# Fitting a nanobody to archaeal ribonuclease P protein component 4

An arginine at the very end of the target chain marked the edge of this site, where several residues of the starting nanobody met it. The target was ribonuclease P protein component 4, from Archaea. Everything said here about structure and binding came from computational predictions rather than measurements.

Target sequence: MVKVSIKTARQQTAKSRIKTLFEEAEKRQQYAKRYITLARKIAQKNNVRIPLELRRRFCKNCNAYLIPGKNCRIRTYKQKVIIRCLECHTIKRIPVKKR

Starting nanobody: QVQLVESGGGLVQAGDSLTLSCAASGRIDDDYYEGWFRQHPGKEREFVASIIGSIGLTYYADSVKGRFTISRDDVKNMVYLQMNSLKPEDTAVYYCAAGNIQYDPRDPSYVDYWGQGTQVTVSS

The two are predicted to dock like this:
């Protein structure tokens, strides 16, 4: 059946569009929330998961593209990395990779 | 209290690949990023790539995206810059750098520790 290959092609196209939107969000901070919002809608519509490396680059609460020292603050505490979004003040806690 | 030592620079032809290495002599705290900056003749140091090793986030200058890859070996305490598809415009002194993750890892003014630099020359 051809249905599986058509669905796979849609998902590959969605993944490419998401990647491009994240690249544009990094370059154009003033439009970043629009790009991240669209990337999340594309992911949801096409049943694709945004990769972990990209999921850590935006605020899930307000869709800001996170840039350390500019619109978020990153620090360590009790073997976790604490990321505070300065646009909405949401805090994300990530366990430190073993070193 | 961290000393950074680069290696792997040299003379190559356009289109070639080269791997730069950076060894740290001390423990890199989880609240530090590591990265690479480069200085063209007569220019200020410019950002190339950086990594927040504690969470695996990487950043690249537009001019090197798709060609260069930064990575970290936590066991060896080494940071690598894999440079593919080299161009004459990549000719520069490359510096290993480390700074606190509370600051922008792409801005050289926040770097706490610099290596001595290694020359990369790409001939046409």
């Amino acid at each position: 059946m051809v249905k599986v290959s058509i669905k796979t092609a849609r998902q590959q196209t969605a993944k490419s569009r998401i990647k491009t939107l994240f690249e544009e969000a990094e370059k154009r901070q003033q439009y970043a929330k629009r790009y991240i919002t669209l990337a999340r809608k594309i992911a949801q519509k096409n049943n694709v998961r945004i990769p972990l490396e990209l999921r850590r680059r935006f605020c899930k609460n307000c869709n800001a593209y996170l840039i350390p020292g500019k619109n978020c603050r990153i620090r360590t505490y009790k073997q976790k990395v604490i990321i505070r979004c300065l646009e909405c003040h949401t805090i994300k806690r990530i366990p430190v990779k073993k070193r | 209290q961290v000393q950074l030592v680069e290696s792997g620079g040299g003379l190559v032809q356009a289109g070639d690949s080269l791997t730069l290495s950076c060894a740290a002599s001390g423990r890199i705290d989880d609240d530090y990023y590591e990265g690479w900056f480069r200085q063209h003749p007569g220019k200020e140091r410019e950002f190339v790539a950086s990594i927040i090793g504690s969470i695996g986030l990487t950043y690249y200058a537009d001019s090197v995206k798709g060609r260069f890859t930064i990575s970290r070996d936590d066991v060896k305490n080494m940071v690598y810059l894999q440079m593919n598809s080299l161009k004459p415009e990549d000719t520069a002194v490359y510096y290993c750098a480390a700074g606190n993750i509370q600051y922008d890892p792409r801005d050289p003014s926040y770097v706490d520790y610099w290596g001595q630099g290694t020359q990369v020359t790409v001939s046409s």

Numbering is sequential along each chain and follows no antibody scheme. Each mutant was made from, and compared with, the best design so far, called the template.

## 1. Ile55Leu

Ile55, in the binder's CDR2 loop, lay against target Val81 and Ile94 and made a backbone hydrogen bond to Arg56. The leucine mutant was predicted to associate more readily than the starting design and became the template. Leu55 kept the hydrogen bond and reached target Ile74 and Ile83, while binder Leu57 picked up target Glu53. Moving the side chain's branch outward probably suited this hydrophobic patch.

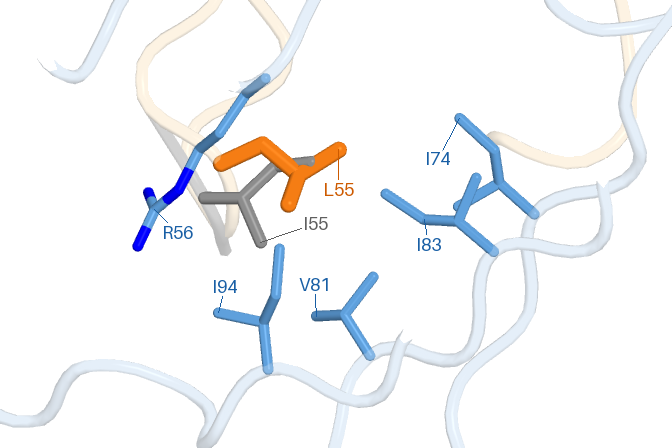
Ile55Leu beside target Ile74, Val81, Ile83 and Ile94, with the old side chain gray, the new one orange and target residues blue. Only one of the repeated predictions is pictured each time, with dashes for its possible hydrogen bonds; some don't hold up in repeat predictions, and the text doesn't count them.

## 2. Ile52Gly and Leu57Met

In CDR2, Ile52 only grazed target Pro68, whereas Leu57 rested on target Glu53, Arg56 and Arg57. The mutant was predicted to bind far more loosely and was dropped. It gave no reliable pose to inspect. Glycine may have removed support for the loop, but neither mutation was tested alone.

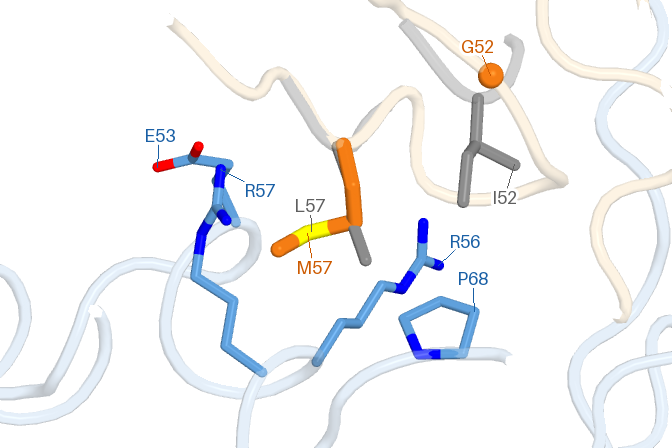
Ile52Gly and Leu57Met laid onto the template's pose, near target Glu53, Arg56, Arg57 and Pro68.

## 3. Asp31Asn and Tyr103Trp

Asp31 in CDR1 sat against target Thr76, and Tyr103 in CDR3 brushed target Pro68 and Gly69. Predicted affinity improved, and both mutations entered the template. Asn31 hydrogen-bonded to the backbone and side chain of Thr76, and Trp103 settled on Gly69, although binder Gln102 lost a backbone bond to target Ile74. An amide can donate hydrogen bonds where a carboxylate cannot, which may have helped, but this mutant could not apportion the credit.

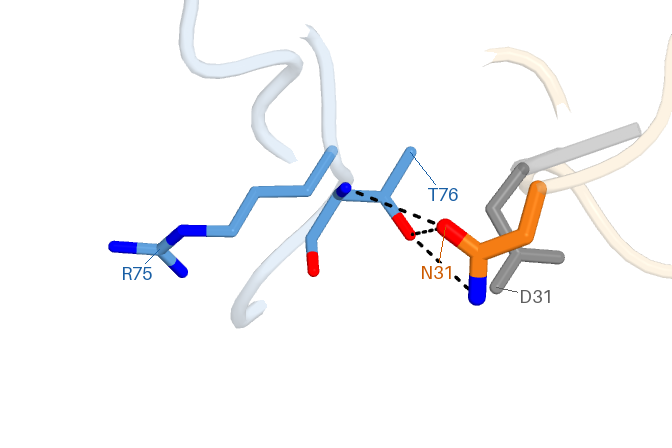
Asp31Asn beside target Arg75 and Thr76.

## 4. Ser54Arg and Arg106Lys

Ser54 in CDR2 lightly touched target Val81, Val96 and Lys97, and Arg106 in CDR3 formed a salt bridge with target Glu26. Against the template, the mutations lowered computed affinity. Lys106 kept the bridge. Arg54 contacted target Val96, Arg99 and the Lys97 backbone, but binder Asp30, Leu55 and Asp74 lost packing. Repulsion between Arg54 and Arg99 was one plausible cost.

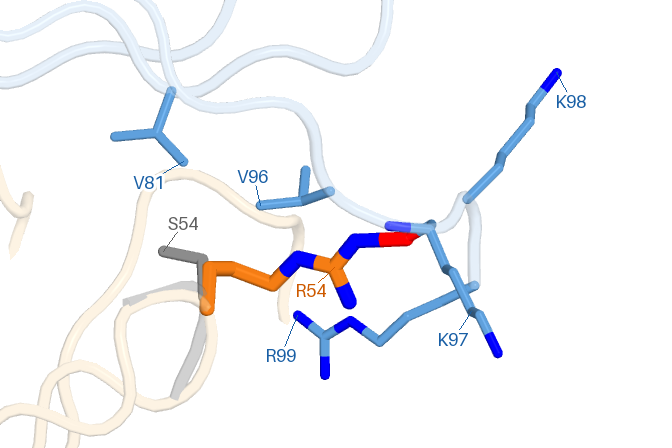
Ser54Arg near target Val81, Val96, Lys97 and Arg99.

## 5. Asn31Asp and Leu55Ile

This mutant restored the starting residues at binder Asn31, which bonded to target Thr76, and Leu55, which covered the hydrophobic patch. Predicted binding went down sharply, and the template stood. Asp31 touched Thr76 without hydrogen bonds, and Ile55 fell short of target Ile74 and Ile83. Both losses probably contributed.

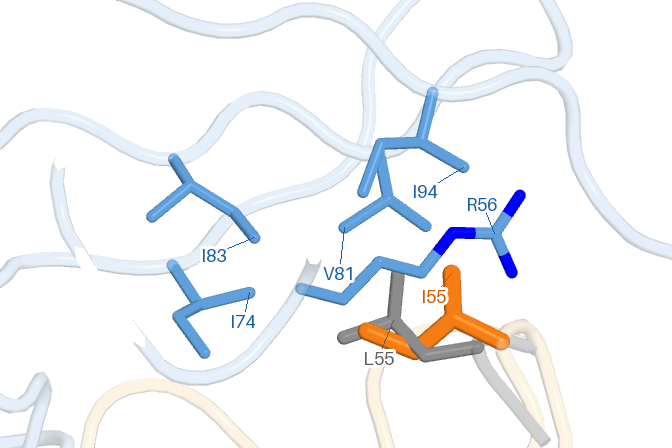
Leu55Ile among target Arg56, Ile74, Val81, Ile83 and Ile94.

## 6. Asn31Asp and Gln102Tyr

Binder Asn31, the partner of target Thr76, was mutated along with Gln102 in CDR3, whose backbone paired with that of target Gly69. Modelled binding came out much weaker than the template's. Tyr102 kept the backbone bond and added packing and a hydrogen bond with target Arg73. Those gains apparently could not offset the lost hydrogen bonds to Thr76.

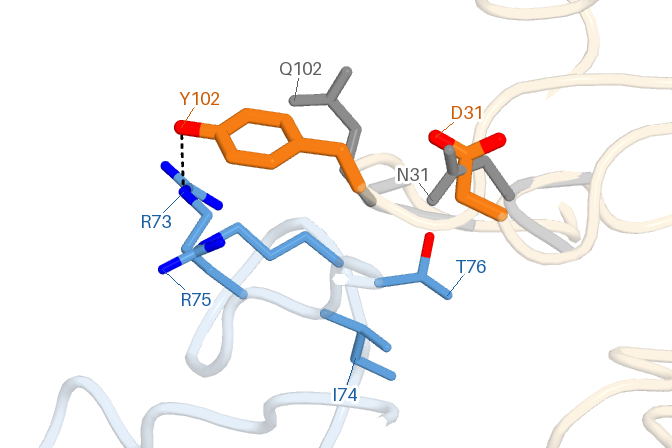
Asn31Asp and Gln102Tyr along target Arg73, Ile74, Arg75 and Thr76.

## 7. Gln102Tyr

Next, binder Gln102, bonded to target Gly69, was mutated alone. The mutant was predicted to associate less readily than the template. It adopted a different pose, with Tyr102 against target Leu38, Lys41 and Lys45 and its backbone bonded to Asn46. The milder decline suggested that Asn31Asp had added to the previous loss, though the changed pose blurred that comparison.

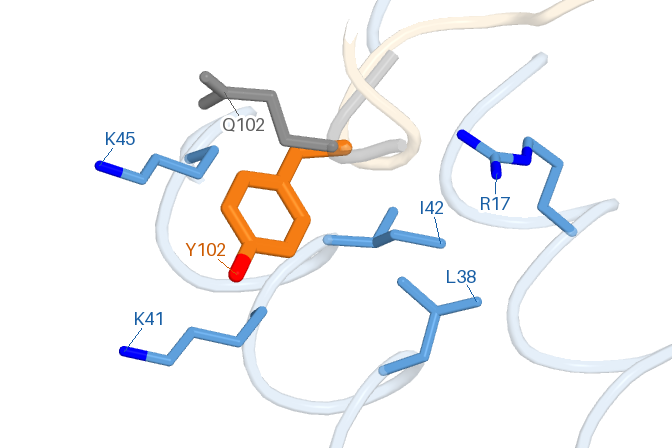
Gln102Tyr near target Leu38, Lys41 and Lys45, with the template laid onto the new pose.

## 8. Trp103Tyr and Arg106Ser

In CDR3, Trp103 lay on target Gly69 and Arg106 paired with target Glu26. The prediction was for looser binding, so neither mutation was kept. Tyr103 made only glancing contact, Ser106 had no stable partner, and binder Gln102 and Asp104 lost their backbone bonds to target Gly69 and Pro68. Despite a new Gln102 bond to target Ile74, CDR3 seemed less well anchored.

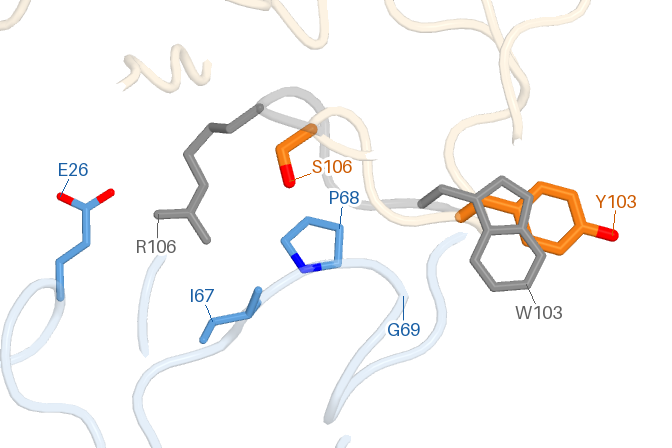
Trp103Tyr and Arg106Ser near target Glu26, Pro68 and Gly69.

## 9. Leu55Asn and Pro105Asp

Binder Leu55 contacted target Ile74, Val81, Ile83 and Ile94, while Pro105 in CDR3 leaned on target Pro68. Computed affinity declined steeply from the template, and no trustworthy pose emerged. Either polar replacement could have been costly, since burying such groups strips away their water.

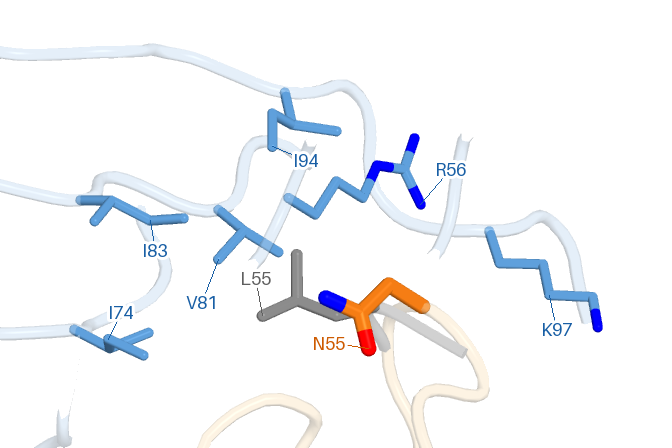
Leu55Asn laid onto the template's pose, among target Ile74, Val81, Ile83 and Ile94.

## 10. Leu55Ile

Here only binder Leu55, on the hydrophobic patch, reverted to isoleucine. With the template as the baseline, this lowered predicted affinity. Contact with target Ile74 and Ile83 disappeared, as did the bond from binder Asn31 to the target Thr76 backbone, which probably explained the decline. Mutant 5 had also carried Asn31Asp and fallen further, arguing for asparagine at that position.

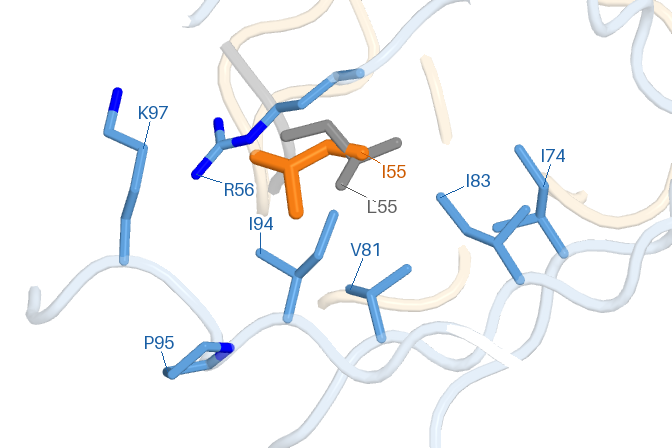
Leu55Ile with target Ile74, Val81, Ile83, Ile94 and Lys97.

## 11. Asn31Leu and Ile101Leu

Binder Asn31 hydrogen-bonded to target Thr76, and Ile101 in CDR3 lay across target Ile74 and Arg75. Modelled binding went down a long way. The pose shifted, leaving Leu31 without a steady contact. Leu101 kept Ile74, lost Arg75 and paired its backbone with Thr76. Losing the amide at position 31 may have let the binder slide, though the new shape at 101 could also have moved it.

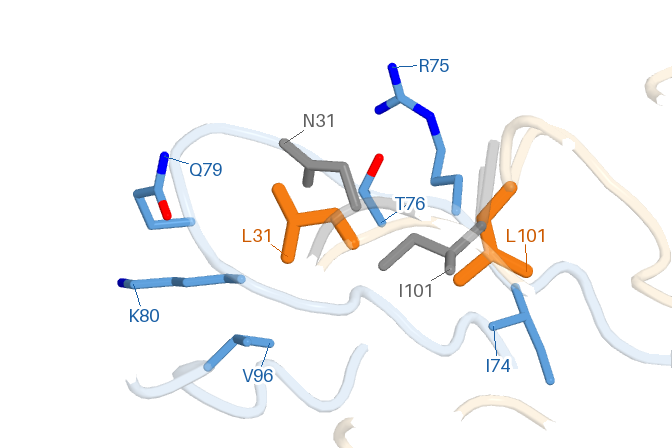
Asn31Leu and Ile101Leu near target Ile74, Arg75 and Thr76, with the template laid onto the new pose.

## 12. Asp104Arg and Arg106Ala

The backbone of binder Asp104 bonded to that of target Pro68, and binder Arg106 bridged to target Glu26. Predicted binding came out far weaker than the template's. Arg104 merely skimmed target Pro68, Gly69 and Lys70, Ala106 held nothing, and binder Gln102 lost its bond to Gly69. Removing a salt bridge and placing positive charge near Lys70 may both have hurt.

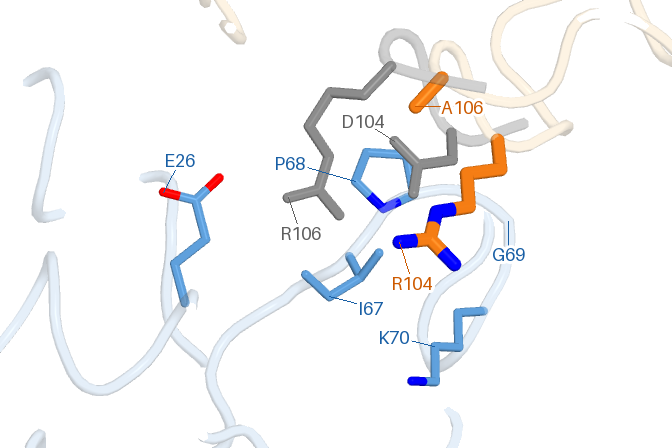
Asp104Arg and Arg106Ala near target Glu26, Pro68, Gly69 and Lys70.

## 13. Asp104Phe

Binder Asp104, the backbone partner of target Pro68, was then replaced alone. This mutant was expected to associate much less readily than the template. Phe104 rested on Pro68, but the backbone bonds to target Pro68 and Gly69 were gone, and new contacts with target Arg99 did not compensate. Aspartate probably helped hold CDR3 in a shape that allowed backbone pairing.

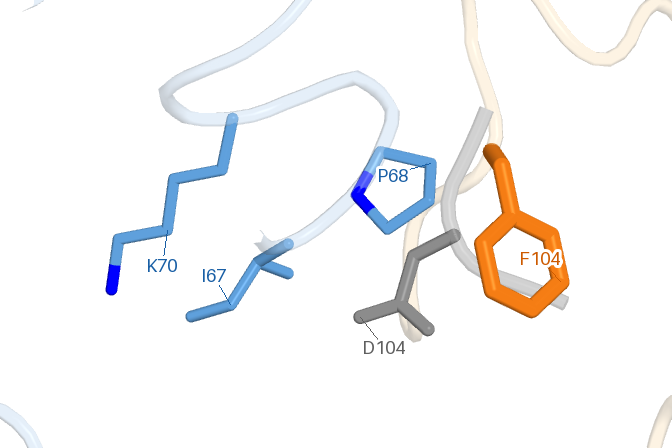
Asp104Phe beside target Ile67, Pro68 and Lys70.

## 14. Gly53Trp

Gly53 in CDR2 was just within reach of target Lys97. In predicted binding, the tryptophan mutant was about indistinguishable from the template, which was retained. Trp53 lay against Lys97, and binder Asp74 gained a salt bridge to target Arg99. There seemed to be room for bulk here, but the added contacts brought no evident benefit.

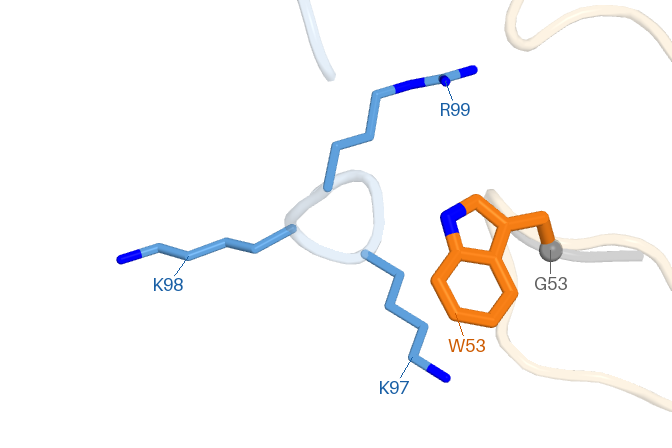
Gly53Trp beside target Lys97, Lys98 and Arg99.

## 15. Ile28Leu and Asn31Tyr

In CDR1, Ile28 grazed target Arg99 and Asn31 bonded to target Thr76. Predicted affinity showed a large decline from the template. The mutant could not be placed with confidence, so contacts offered no explanation. Tyrosine may have been too large to replace the amide, although Ile28Leu could not be excluded.

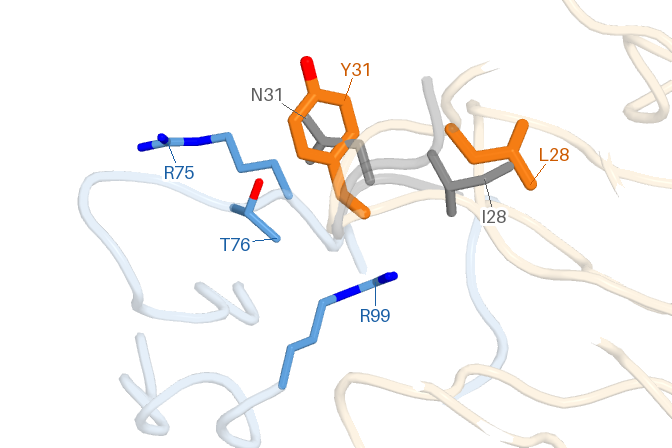
Ile28Leu and Asn31Tyr laid onto the template's pose, near target Arg75, Thr76 and Arg99.

## 16. Leu55Ile and Gly56Asp

In CDR2, Leu55 covered the hydrophobic patch, while its neighbour Gly56 had no lasting target contact. Relative to the template, the mutations raised predicted affinity, and both were carried forward. Ile55 again gave up target Ile74 and Ile83, but Asp56 formed a salt bridge with target Lys97. That lysine also gained a bond from the binder's Gly53 backbone and a bridge to framework Asp74. Because Leu55Ile alone had been unfavorable, the gain pointed to Gly56Asp, probably through charge pairing.

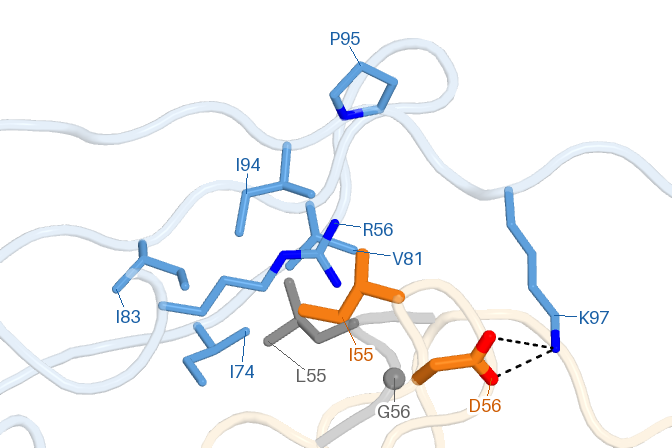
Leu55Ile and Gly56Asp with target Ile74, Val81, Ile83, Ile94 and Lys97.

## 17. Asn31Asp and Gln102Tyr

In the new template, Asn31 still bonded to the side chain of target Thr76, and Gln102 to the backbone of target Gly69. With both mutated, computed binding went down heavily. Tyr102 engaged target Arg73, but those earlier bonds vanished, along with the bond from binder Gly53 to target Lys97. As in mutant 6, Arg73 seemed a poor exchange for the lost hydrogen bonding.

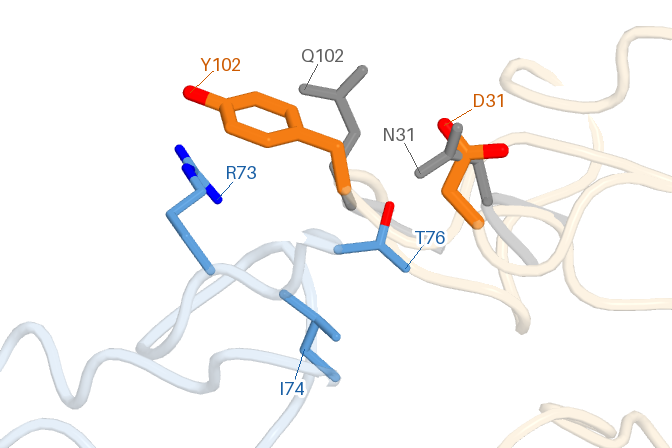
Asn31Asp and Gln102Tyr beside target Arg73, Ile74 and Thr76.

## 18. Gly53Asp and Ile101Leu

Binder Gly53 bonded through its backbone to target Lys97, and binder Ile101 covered target Ile74 and Arg75. Predicted binding came out weaker, and the template was kept. Asp53 bridged to Lys97, but binder Asp74 lost its own bridge there, binder Asp30 left target Val96 and Arg99, and Leu101 lost Arg75. The added acid may have displaced existing pairings, though its effect was not isolated.

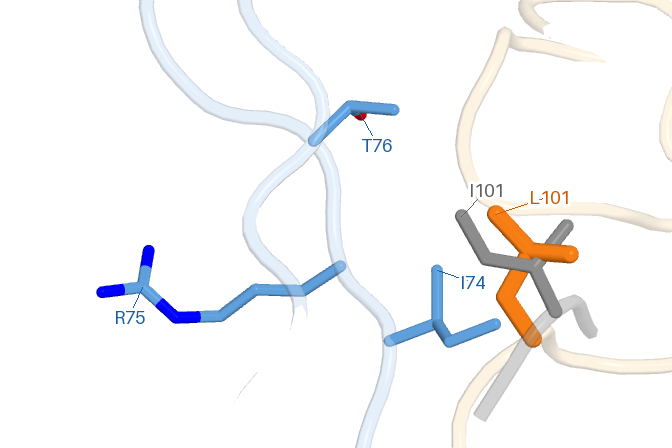
Ile101Leu beside target Ile74, Arg75 and Thr76.

## The final design and what the target wants

The best design was mutant 16, which differed from the start by Asp31Asn, Gly56Asp and Tyr103Trp. It was predicted to bind far better than the starting nanobody, with moderate confidence in the modelled interface.

Final nanobody: QVQLVESGGGLVQAGDSLTLSCAASGRIDDNYYEGWFRQHPGKEREFVASIIGSIDLTYYADSVKGRFTISRDDVKNMVYLQMNSLKPEDTAVYYCAAGNIQWDPRDPSYVDYWGQGTQVTVSS

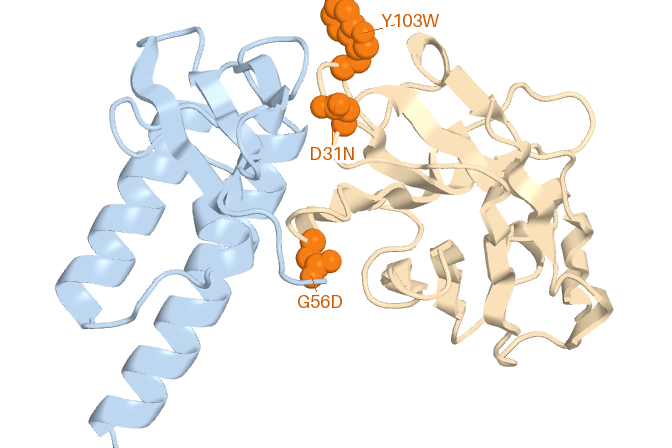
The final complex, with the target pale blue, the binder pale orange and the side chains of Asn31, Asp56 and Trp103 as orange spheres.

The predictions favored well-placed acids facing the target's basic tail, with binder Asp56 and Asp74 on Lys97 and binder Asp30 on Arg99. On the target's strands, they favored a small amide at binder position 31 for Thr76 and branched hydrophobic side chains at 55 and 101. Leucine outperformed isoleucine at 55 when compared directly, but was never tried with Asp56. In CDR3, the preferred arrangement kept Gln102 and Asp104 paired with the backbone of target Gly69 and Pro68, Trp103 and Pro105 against that loop, and a positive charge at 106 for target Glu26.

The predictions argued against tyrosine at binder position 102 and phenylalanine at 104, and gave no reward for bulk at 53. Less certainly, because the mutations came in pairs, they disfavored replacing Asn31, putting arginine at 54, making 55 polar, removing the charge at 106, or crowding another acid onto target Lys97.